Editing a nanobody against a bacterial 4Fe-4S Mo/W bis-MGD-type domain-containing protein

The starting design is a nanobody that lays its CDR3 along a strand of the target, a bacterial 4Fe-4S Mo/W bis-MGD-type domain-containing protein, while its framework and other loops cover a neighboring helix. All structures and binding changes here are computed, not measured in the lab.

Target: METRELICIGCPMGCPLKVEMENGEVVSVSGNTCKRGDVYARKEVTNPTRIVTSSVIVEGGSLAAVSVKTKEDIPKGKIFDIMKELKGVKVNAPVHIGDVILSNVAGTGVDIIATKNVL

Starting design: QVQLQESGGGLVQAGGSLRLSCAASGSTDHLYMMGWYRQAPGKLRELVAAIEEGGTTYYADSVKGRFTISRDNAKNTVYLQMNSLKAEDTAVYYCNAIRDLGRELDLYWGQGTQVTVSS

This is the structural model for those sequences.
Amino acid sequence: METRELICIGCPMGCPLKVEMENGEVVSVSGNTCKRGDVYARKEVTNPTRIVTSSVIVEGGSLAAVSVKTKEDIPKGKIFDIMKELKGVKVNAPVHIGDVILSNVAGTGVDIIATKNVL
Amino acid sequence: QVQLQESGGGLVQAGGSLRLSCAASGSTDHLYMMGWYRQAPGKLRELVAAIEEGGTTYYADSVKGRFTISRDNAKNTVYLQMNSLKAEDTAVYYCNAIRDLGRELDLYWGQGTQVTVSS
């Protein structure tokens, strides 16, 4: 029996959650005040995903870098591959919000997009 | 925002040792992962080593048994002890850090420090 303690991020209340696991399977979830906490906890311990945020170098622009993010969640375990692909990426100004900076990052099918204009 | 400052690089004879340090400052809460990548001229960037907040370590096959990563969570500092250095270890070594904010993984990079191994 393994126990994970989490804070629910499904609502602003931030419910403390306790997840009991056996052999990689969820046995119980407690501490949630609604179904969203249960769903969150089960996903987090079995298949955690994240938006990845960073910045990339901008050449010839009003700023030397632009903030970027993955357009959708990606598996947390892909982080090393994403970091490998992101380091050293450079783009030329102008950059607009939503521009694809790196397509299909780490084979996830998810693009990295700009979150700021850099003219 | 997290700033990363590397130190400890330099010129060393093959078979020698160096110890790299990287101190994180700024918004240093939730530093899930700290580590090192390297890039040699004309080569792709590769993971060297990484260490989780809880102490789990990761190493590239090329450095296993020669390099040891460690971190001091109280100082928000990661170290890379590099022993039995070879000419092929010559590269710029980049510190990196990952904050896990629950919904996002936020990635940070240092400026890099040069390691040159003379044969």
């Amino acid at each position: 029996m393994e126990t994970r303690e989490l804070i629910c991020i499904g609502c602003p209340m931030g419910c403390p959650l306790k997840v009991e696991m056996e052999n990689g399977e969820v046995v119980s979830v407690s501490g949630n005040t609604c179904k969203r906490g249960d769903v969150y906890a089960r996903k987090e311990v079995t298949n955690p995903t994240r938006i990845v945020t960073s910045s990339v170098i901008v050449e010839g622009g009003s700023l030397a870098a632009v903030s970027v993010k993955t357009k959708e969640d990606i598996p947390k375990g892909k982080i090393f591959d994403i970091m490998k692909e992101l380091k050293g990426v450079k783009v030329n100004a102008p950059v607009h919000i939503g521009d694809v900076i790196l397509s299909n990052v780490a084979g996830t099918g998810v693009d990295i997009i700009a979150t700021k204009n850099v003219l | 925002q997290v700033q990363l400052q590397e130190s400890g690089g330099g010129l060393v004879q093959a078979g020698g040792s160096l110890r790299l340090s990287c101190a994180a400052s700024g918004s240093t809460d939730h530093l899930y992962m700290m580590g090192w990548y390297r890039q040699a001229p004309g080569k792709l960037r590769e993971l060297v080593a990484a260490i989780e907040e809880g102490g789990t370590t990761y190493y590239a096959d090329s450095v296993k048994g020669r390099f040891t990563i460690s971190r001091d969570n109280a100082k928000n500092t990661v170290y890379l002890q590099m022993n039995s250095l070879k000419a092929e270890d010559t590269a710029v070594y980049y510190c990196n850090a990952i904050r896990d904010l629950g919904r996002e993984l936020d990635l940070y990079w240092g400026q890099g420090t040069q390691v040159t191994v003379s044969s």

Numbering runs sequentially along each chain, not by an antibody scheme. Binder R103, L105 and L107 pair their backbones with target I51 and T53, and binder D100 forms salt bridges with target R50 and K76. Binder M33, L47, A50 and Y58 surround target F80. Each trial edits the baseline, the best binder so far, and edits carry forward only where stated.

Q: Do Y to Q at position 32, G to N at 102, R to Y at 103 and L to P at 107 make this binder stickier?

A: No, it is predicted to be far less sticky, with no reliable pose. Binder L107 pairs with the backbone of target T53. Proline lacks an amide hydrogen and could break that pairing, though the other edits may share the blame.

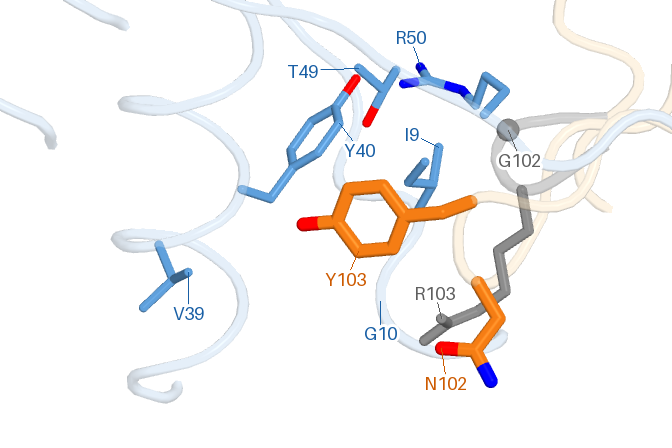
R to Y at position 103 and G to N at 102, with old side chains gray, new ones orange, and target I9, G10, V39, Y40, T49 and R50 blue. The close-ups each come from a single predicted structure, whose polar contacts are dashed; the text counts only contacts that most of the models share.

Q: Is L to I at position 107 harmful or helpful to the complex?

A: Neither; it is modelled as roughly neutral. Isoleucine keeps the backbone pairing and lies against target V52, S54, I79 and M83, so this largely nonpolar patch seems to accept either isomer. Binder Y37 and R45 lose some helix contacts at no evident cost.

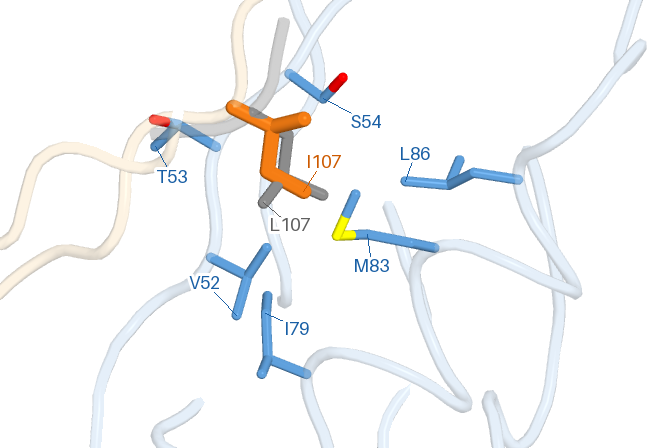
L to I at position 107, with target V52, T53, S54, I79, M83 and L86.

Q: Is a variant with M to I at position 33, D to Q at 100, L to Q at 105 and D to N at 106 likely to gain or lose affinity?

A: It is predicted to lose a great deal, and its placement is uncertain. Plausibly, Q100 lacks the charge that attracts target R50 and K76, while Q105 is too polar for target I79.

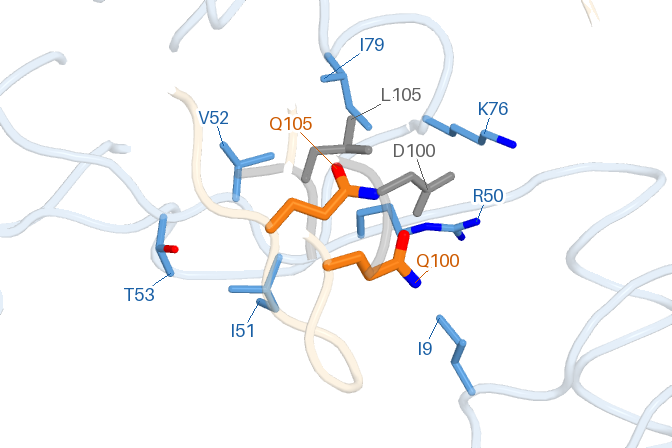
L to Q at position 105 and D to Q at 100, with target R50, I51, T53, K76 and I79.

Q: Does Y to W at position 32 make the binder stickier?

A: Yes, it is predicted to be stickier, and it becomes the baseline. Tyrosine rests against target K76, whereas tryptophan also reaches target I79. The larger ring probably buries more of the helix's nonpolar surface.

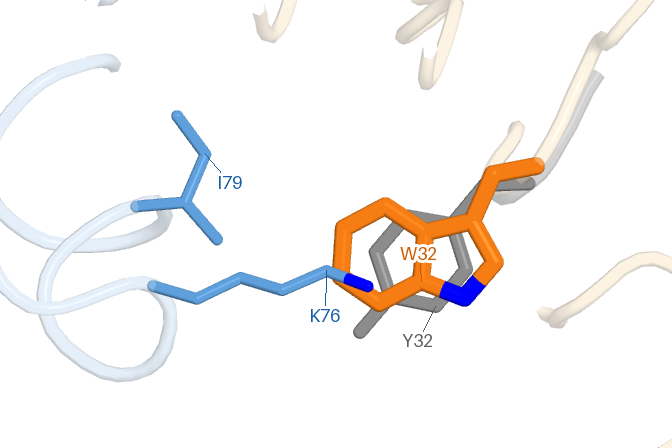
Y to W at position 32, with target K76 and I79.

Q: Are W to P at position 32, Y to R at 58, R to G at 103 and D to E at 106 harmful or helpful?

A: Very harmful in the prediction, which finds no dependable pose. The replaced side chains touch target K76, I79, F80, I9 and T53, so several parts of the interface may weaken at once.

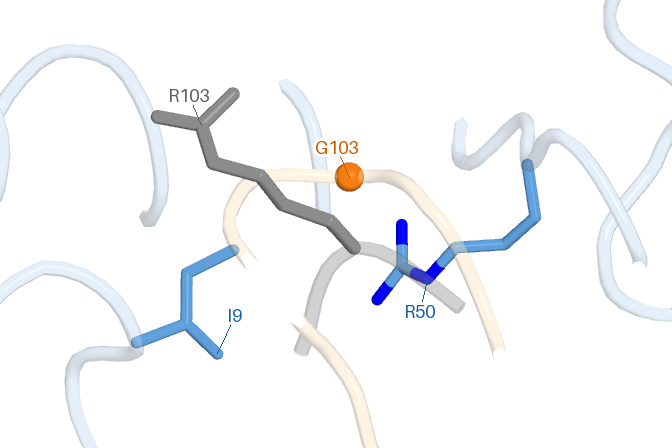
R to G at position 103, with target I9 and R50.

Q: Is E to R at position 104 likely to raise or lower affinity?

A: Likely neither; predicted affinity holds. Both side chains lean on target I51, suggesting that charge matters little here. Nearby, binder L105 trades a hydrogen bond to target T53 for contact with target V52.

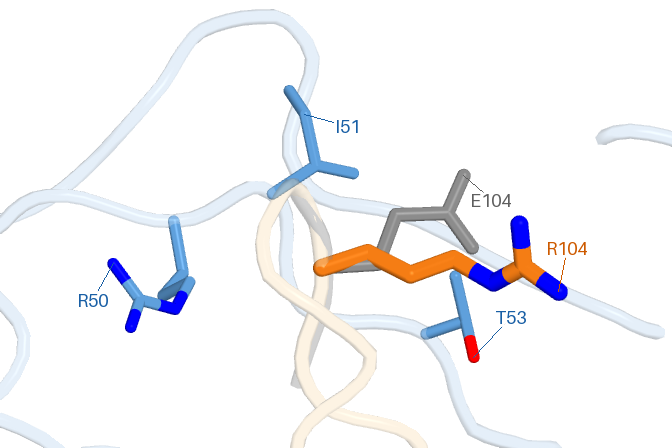
E to R at position 104, with target R50, I51 and T53.

Q: With binder W32 in place, does L to I at position 107 make the design stickier?

A: No, it is computed to be about equally sticky. Isoleucine again keeps leucine's contacts, while binder Y37, R45 and Y94 give up some of theirs.

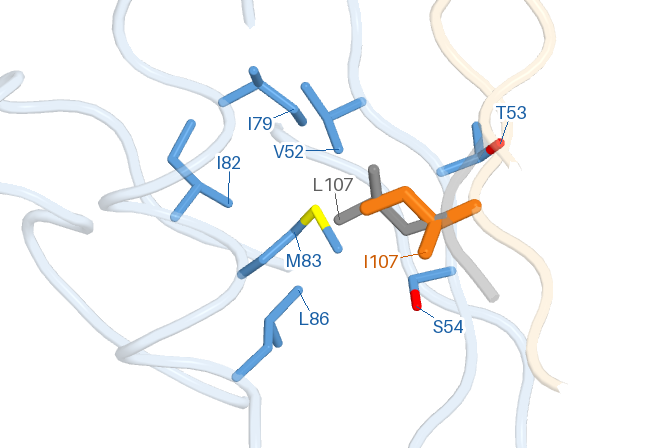
L to I at position 107, with target V52, T53, S54, I79, I82, M83 and L86.

Q: Are I to F at position 98, R to I at 103, L to Q at 105 and L to E at 107 harmful or helpful?

A: They are predicted to be very harmful, leaving no trustworthy pose. Both leucines normally cover target I79, and burying an amide and a charge there is probably costly. Binder F98 might also crowd the helix.

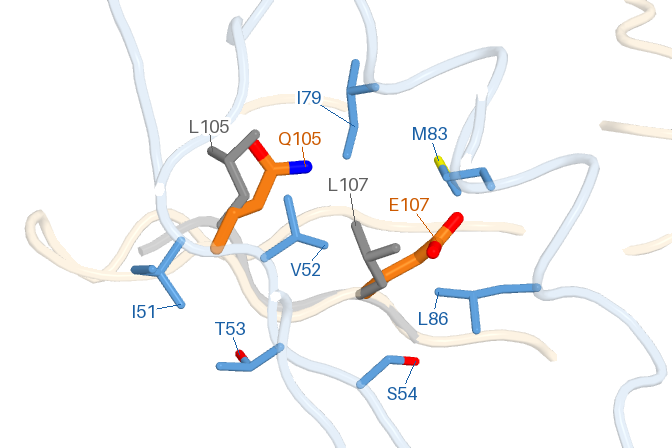
L to E at position 107 and L to Q at 105, overlaid on the baseline pose, with target I51, V52, T53, I79 and M83.

Q: Is a variant with M to I at position 33, A to R at 50, R to L at 103 and E to R at 104 likely to gain or lose affinity?

A: It is predicted to gain, and becomes the baseline. Binder I33 and R50 stay against target F80, and binder R104 shifts from target I51 to T53. Binder L103 loses arginine's hydrogen bond to target I9 but still touches that residue, a plausible nonpolar match. Elsewhere, binder L105 gains target V52 and binder W32 loses target I79. These mixed changes single out no cause.

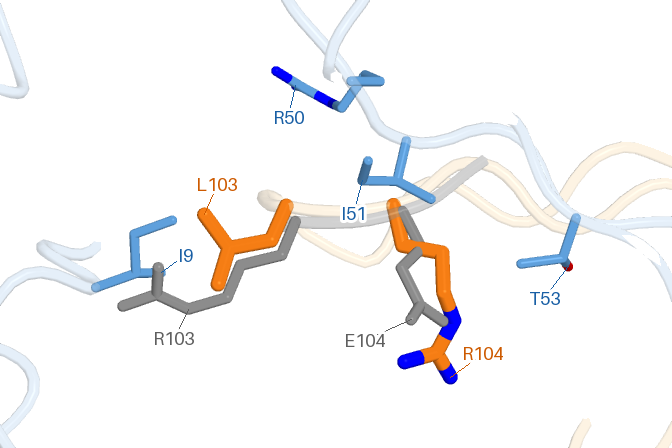
R to L at position 103 and E to R at 104, with target I9, R50, I51 and T53.

Q: Do R to A at position 50, L to E at 103, L to F at 105 and D to E at 106 make the binder stickier?

A: No, it is modelled as less sticky. Backbone pairing survives, and F105 keeps leucine's partners. However, E103 leaves target I9 and the longer E106 only grazes target T53, losses that may outweigh new framework contacts with the helix.

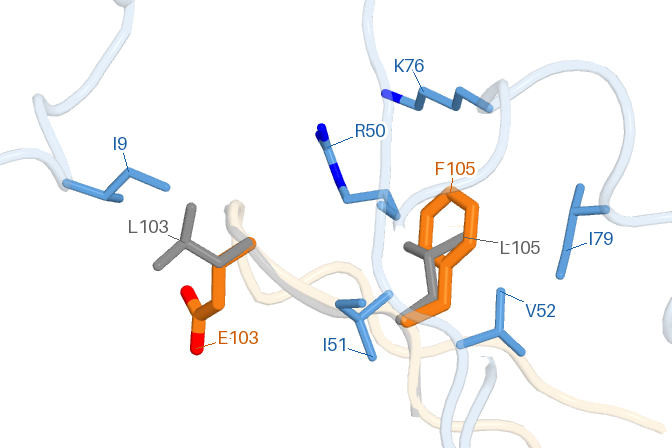
L to F at position 105 and L to E at 103, with target I9, R50, I51, V52, K76 and I79.

Q: Is N to L at position 96 harmful or helpful?

A: Harmful, by the prediction. Asparagine only brushes target M83, while leucine settles against it. That looks chemically favorable, so the contacts do not explain the loss.

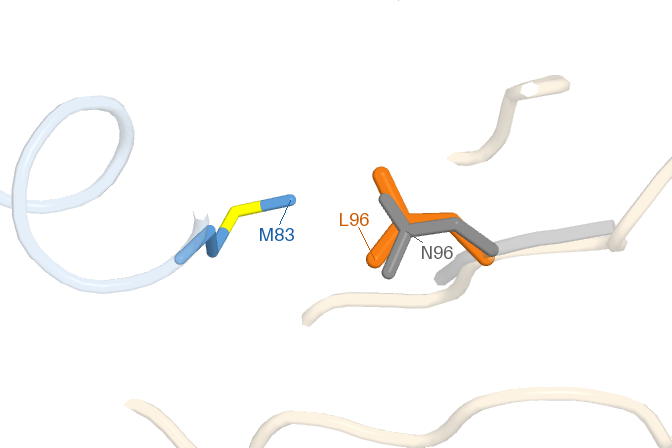
N to L at position 96, with target M83.

Q: Are L to N at position 103, L to Q at 105, D to N at 106 and L to I at 107 likely to raise or lower affinity?

A: Predicted affinity falls sharply, and no clear pose emerges. Since I107 alone is neutral on earlier baselines, suspicion falls on the other edits, especially the amides replacing leucines beside target I9, V52 and I79.

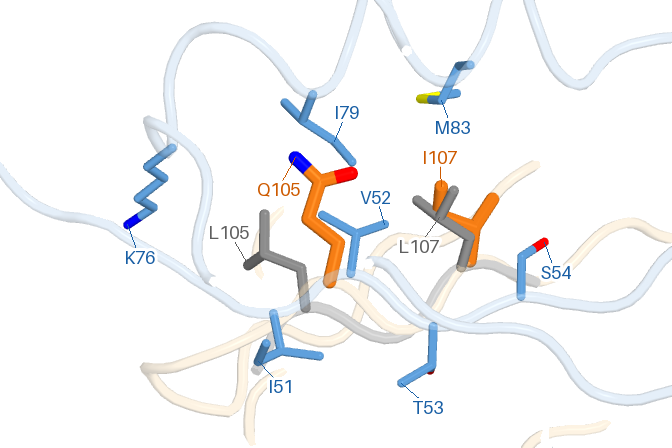
L to Q at position 105 and L to I at 107, overlaid on the baseline pose, with target V52, T53, K76, I79 and M83.

Q: Do D to F at position 100, G to R at 102, L to T at 103 and L to F at 107 make the binder stickier?

A: No, it is expected to be far less sticky and cannot be placed reliably. F100 cannot form aspartate's salt bridges, R102 may repel target R50, and F107 may be too bulky beside target V52 and M83. The trial does not separate these possibilities.

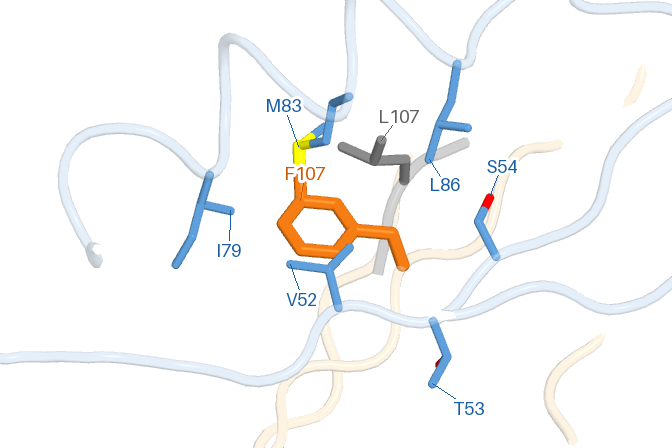
L to F at position 107, with target V52, T53, S54, I79, M83 and L86.

Q: Are R to A at position 50, L to G at 103, L to F at 105 and D to E at 106 harmful or helpful?

A: They are computed to be very harmful. G103 keeps its backbone pairing but loses target I9, and E106 hardly reaches target T53. The otherwise identical E103 variant suffers less, suggesting that a side chain at 103 matters, perhaps because flexible glycine loosens the strand.

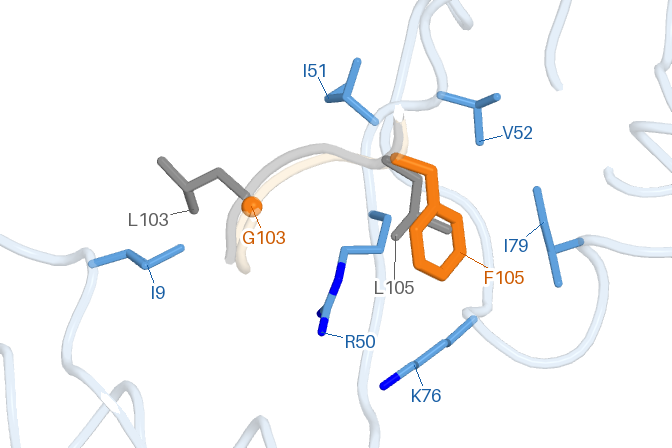
L to F at position 105 and L to G at 103, with target I9, R50, I51, V52, K76 and I79.

Q: Is a variant with W to Y at position 32, R to A at 50, G to N at 102 and L to R at 103 likely to gain or lose affinity?

A: It is predicted to lose affinity. Binder Y32, A50 and R103 still meet target K76, F80 and I9, respectively, but N102 drops glycine's backbone hydrogen bond to target R50. That loss or the reversal of earlier edits may be responsible, despite added helix contacts elsewhere.

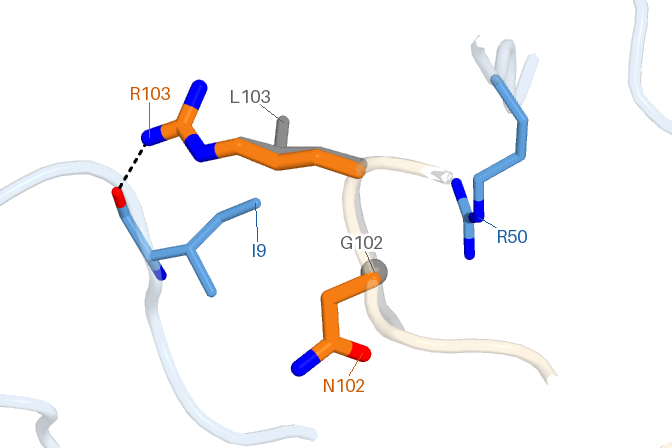
L to R at position 103 and G to N at 102, with target I9 and R50.

Q: Do L to Y at position 101, G to H at 102, D to T at 106 and L to I at 107 make the binder stickier?

A: Yes, it is predicted to be stickier, and the edits are kept. H102 exchanges the hydrogen bond to target R50 for contact with target I9. T106 preserves the hydrogen bond to target T53, I107 keeps leucine's contacts, and position 101 still has no lasting partner. Binder W32, I98 and L103 gain contact with target I79, M83 and R50, respectively. Broader packing may explain the gain, but no single edit can be credited.

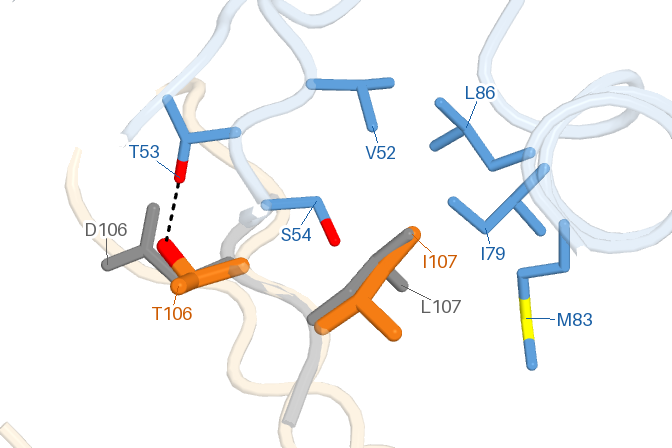
L to I at position 107 and D to T at 106, with target V52, T53, S54, I79 and M83.

That design is the best overall, with predicted binding far better than the start: QVQLQESGGGLVQAGGSLRLSCAASGSTDHLWIMGWYRQAPGKLRELVARIEEGGTTYYADSVKGRFTISRDNAKNTVYLQMNSLKAEDTAVYYCNAIRDYHLRLTIYWGQGTQVTVSS

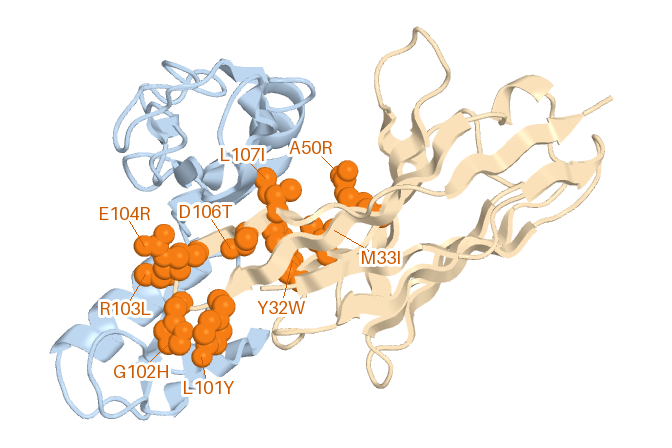
The final complex, with the target pale blue, the binder pale orange and side chains that differ from the start as orange spheres.

The predictions favor a CDR3 whose backbone at positions 103, 105 and 107 pairs with target I51 and T53. Nonpolar side chains suit these positions: leucine at 103 against target I9, leucine at 105 against target V52 and I79, and leucine or isoleucine at 107 against target I79 and M83. The favored designs keep aspartate at 100 for target R50 and K76, and a short hydrogen-bonding residue, aspartate or threonine, at 106 for target T53. Along the helix, tryptophan at 32 is the only edit predicted to help on its own, while binder I33 and R50 cover target F80. Position 104 accepts either charge.

The predictions argue against leucine at 96 and glycine at 103. Less certainly, since those edits come in groups, they also discourage removing the charge at 100, glutamine at 105, glutamate or asparagine at 106, and proline, glutamate or phenylalanine at 107.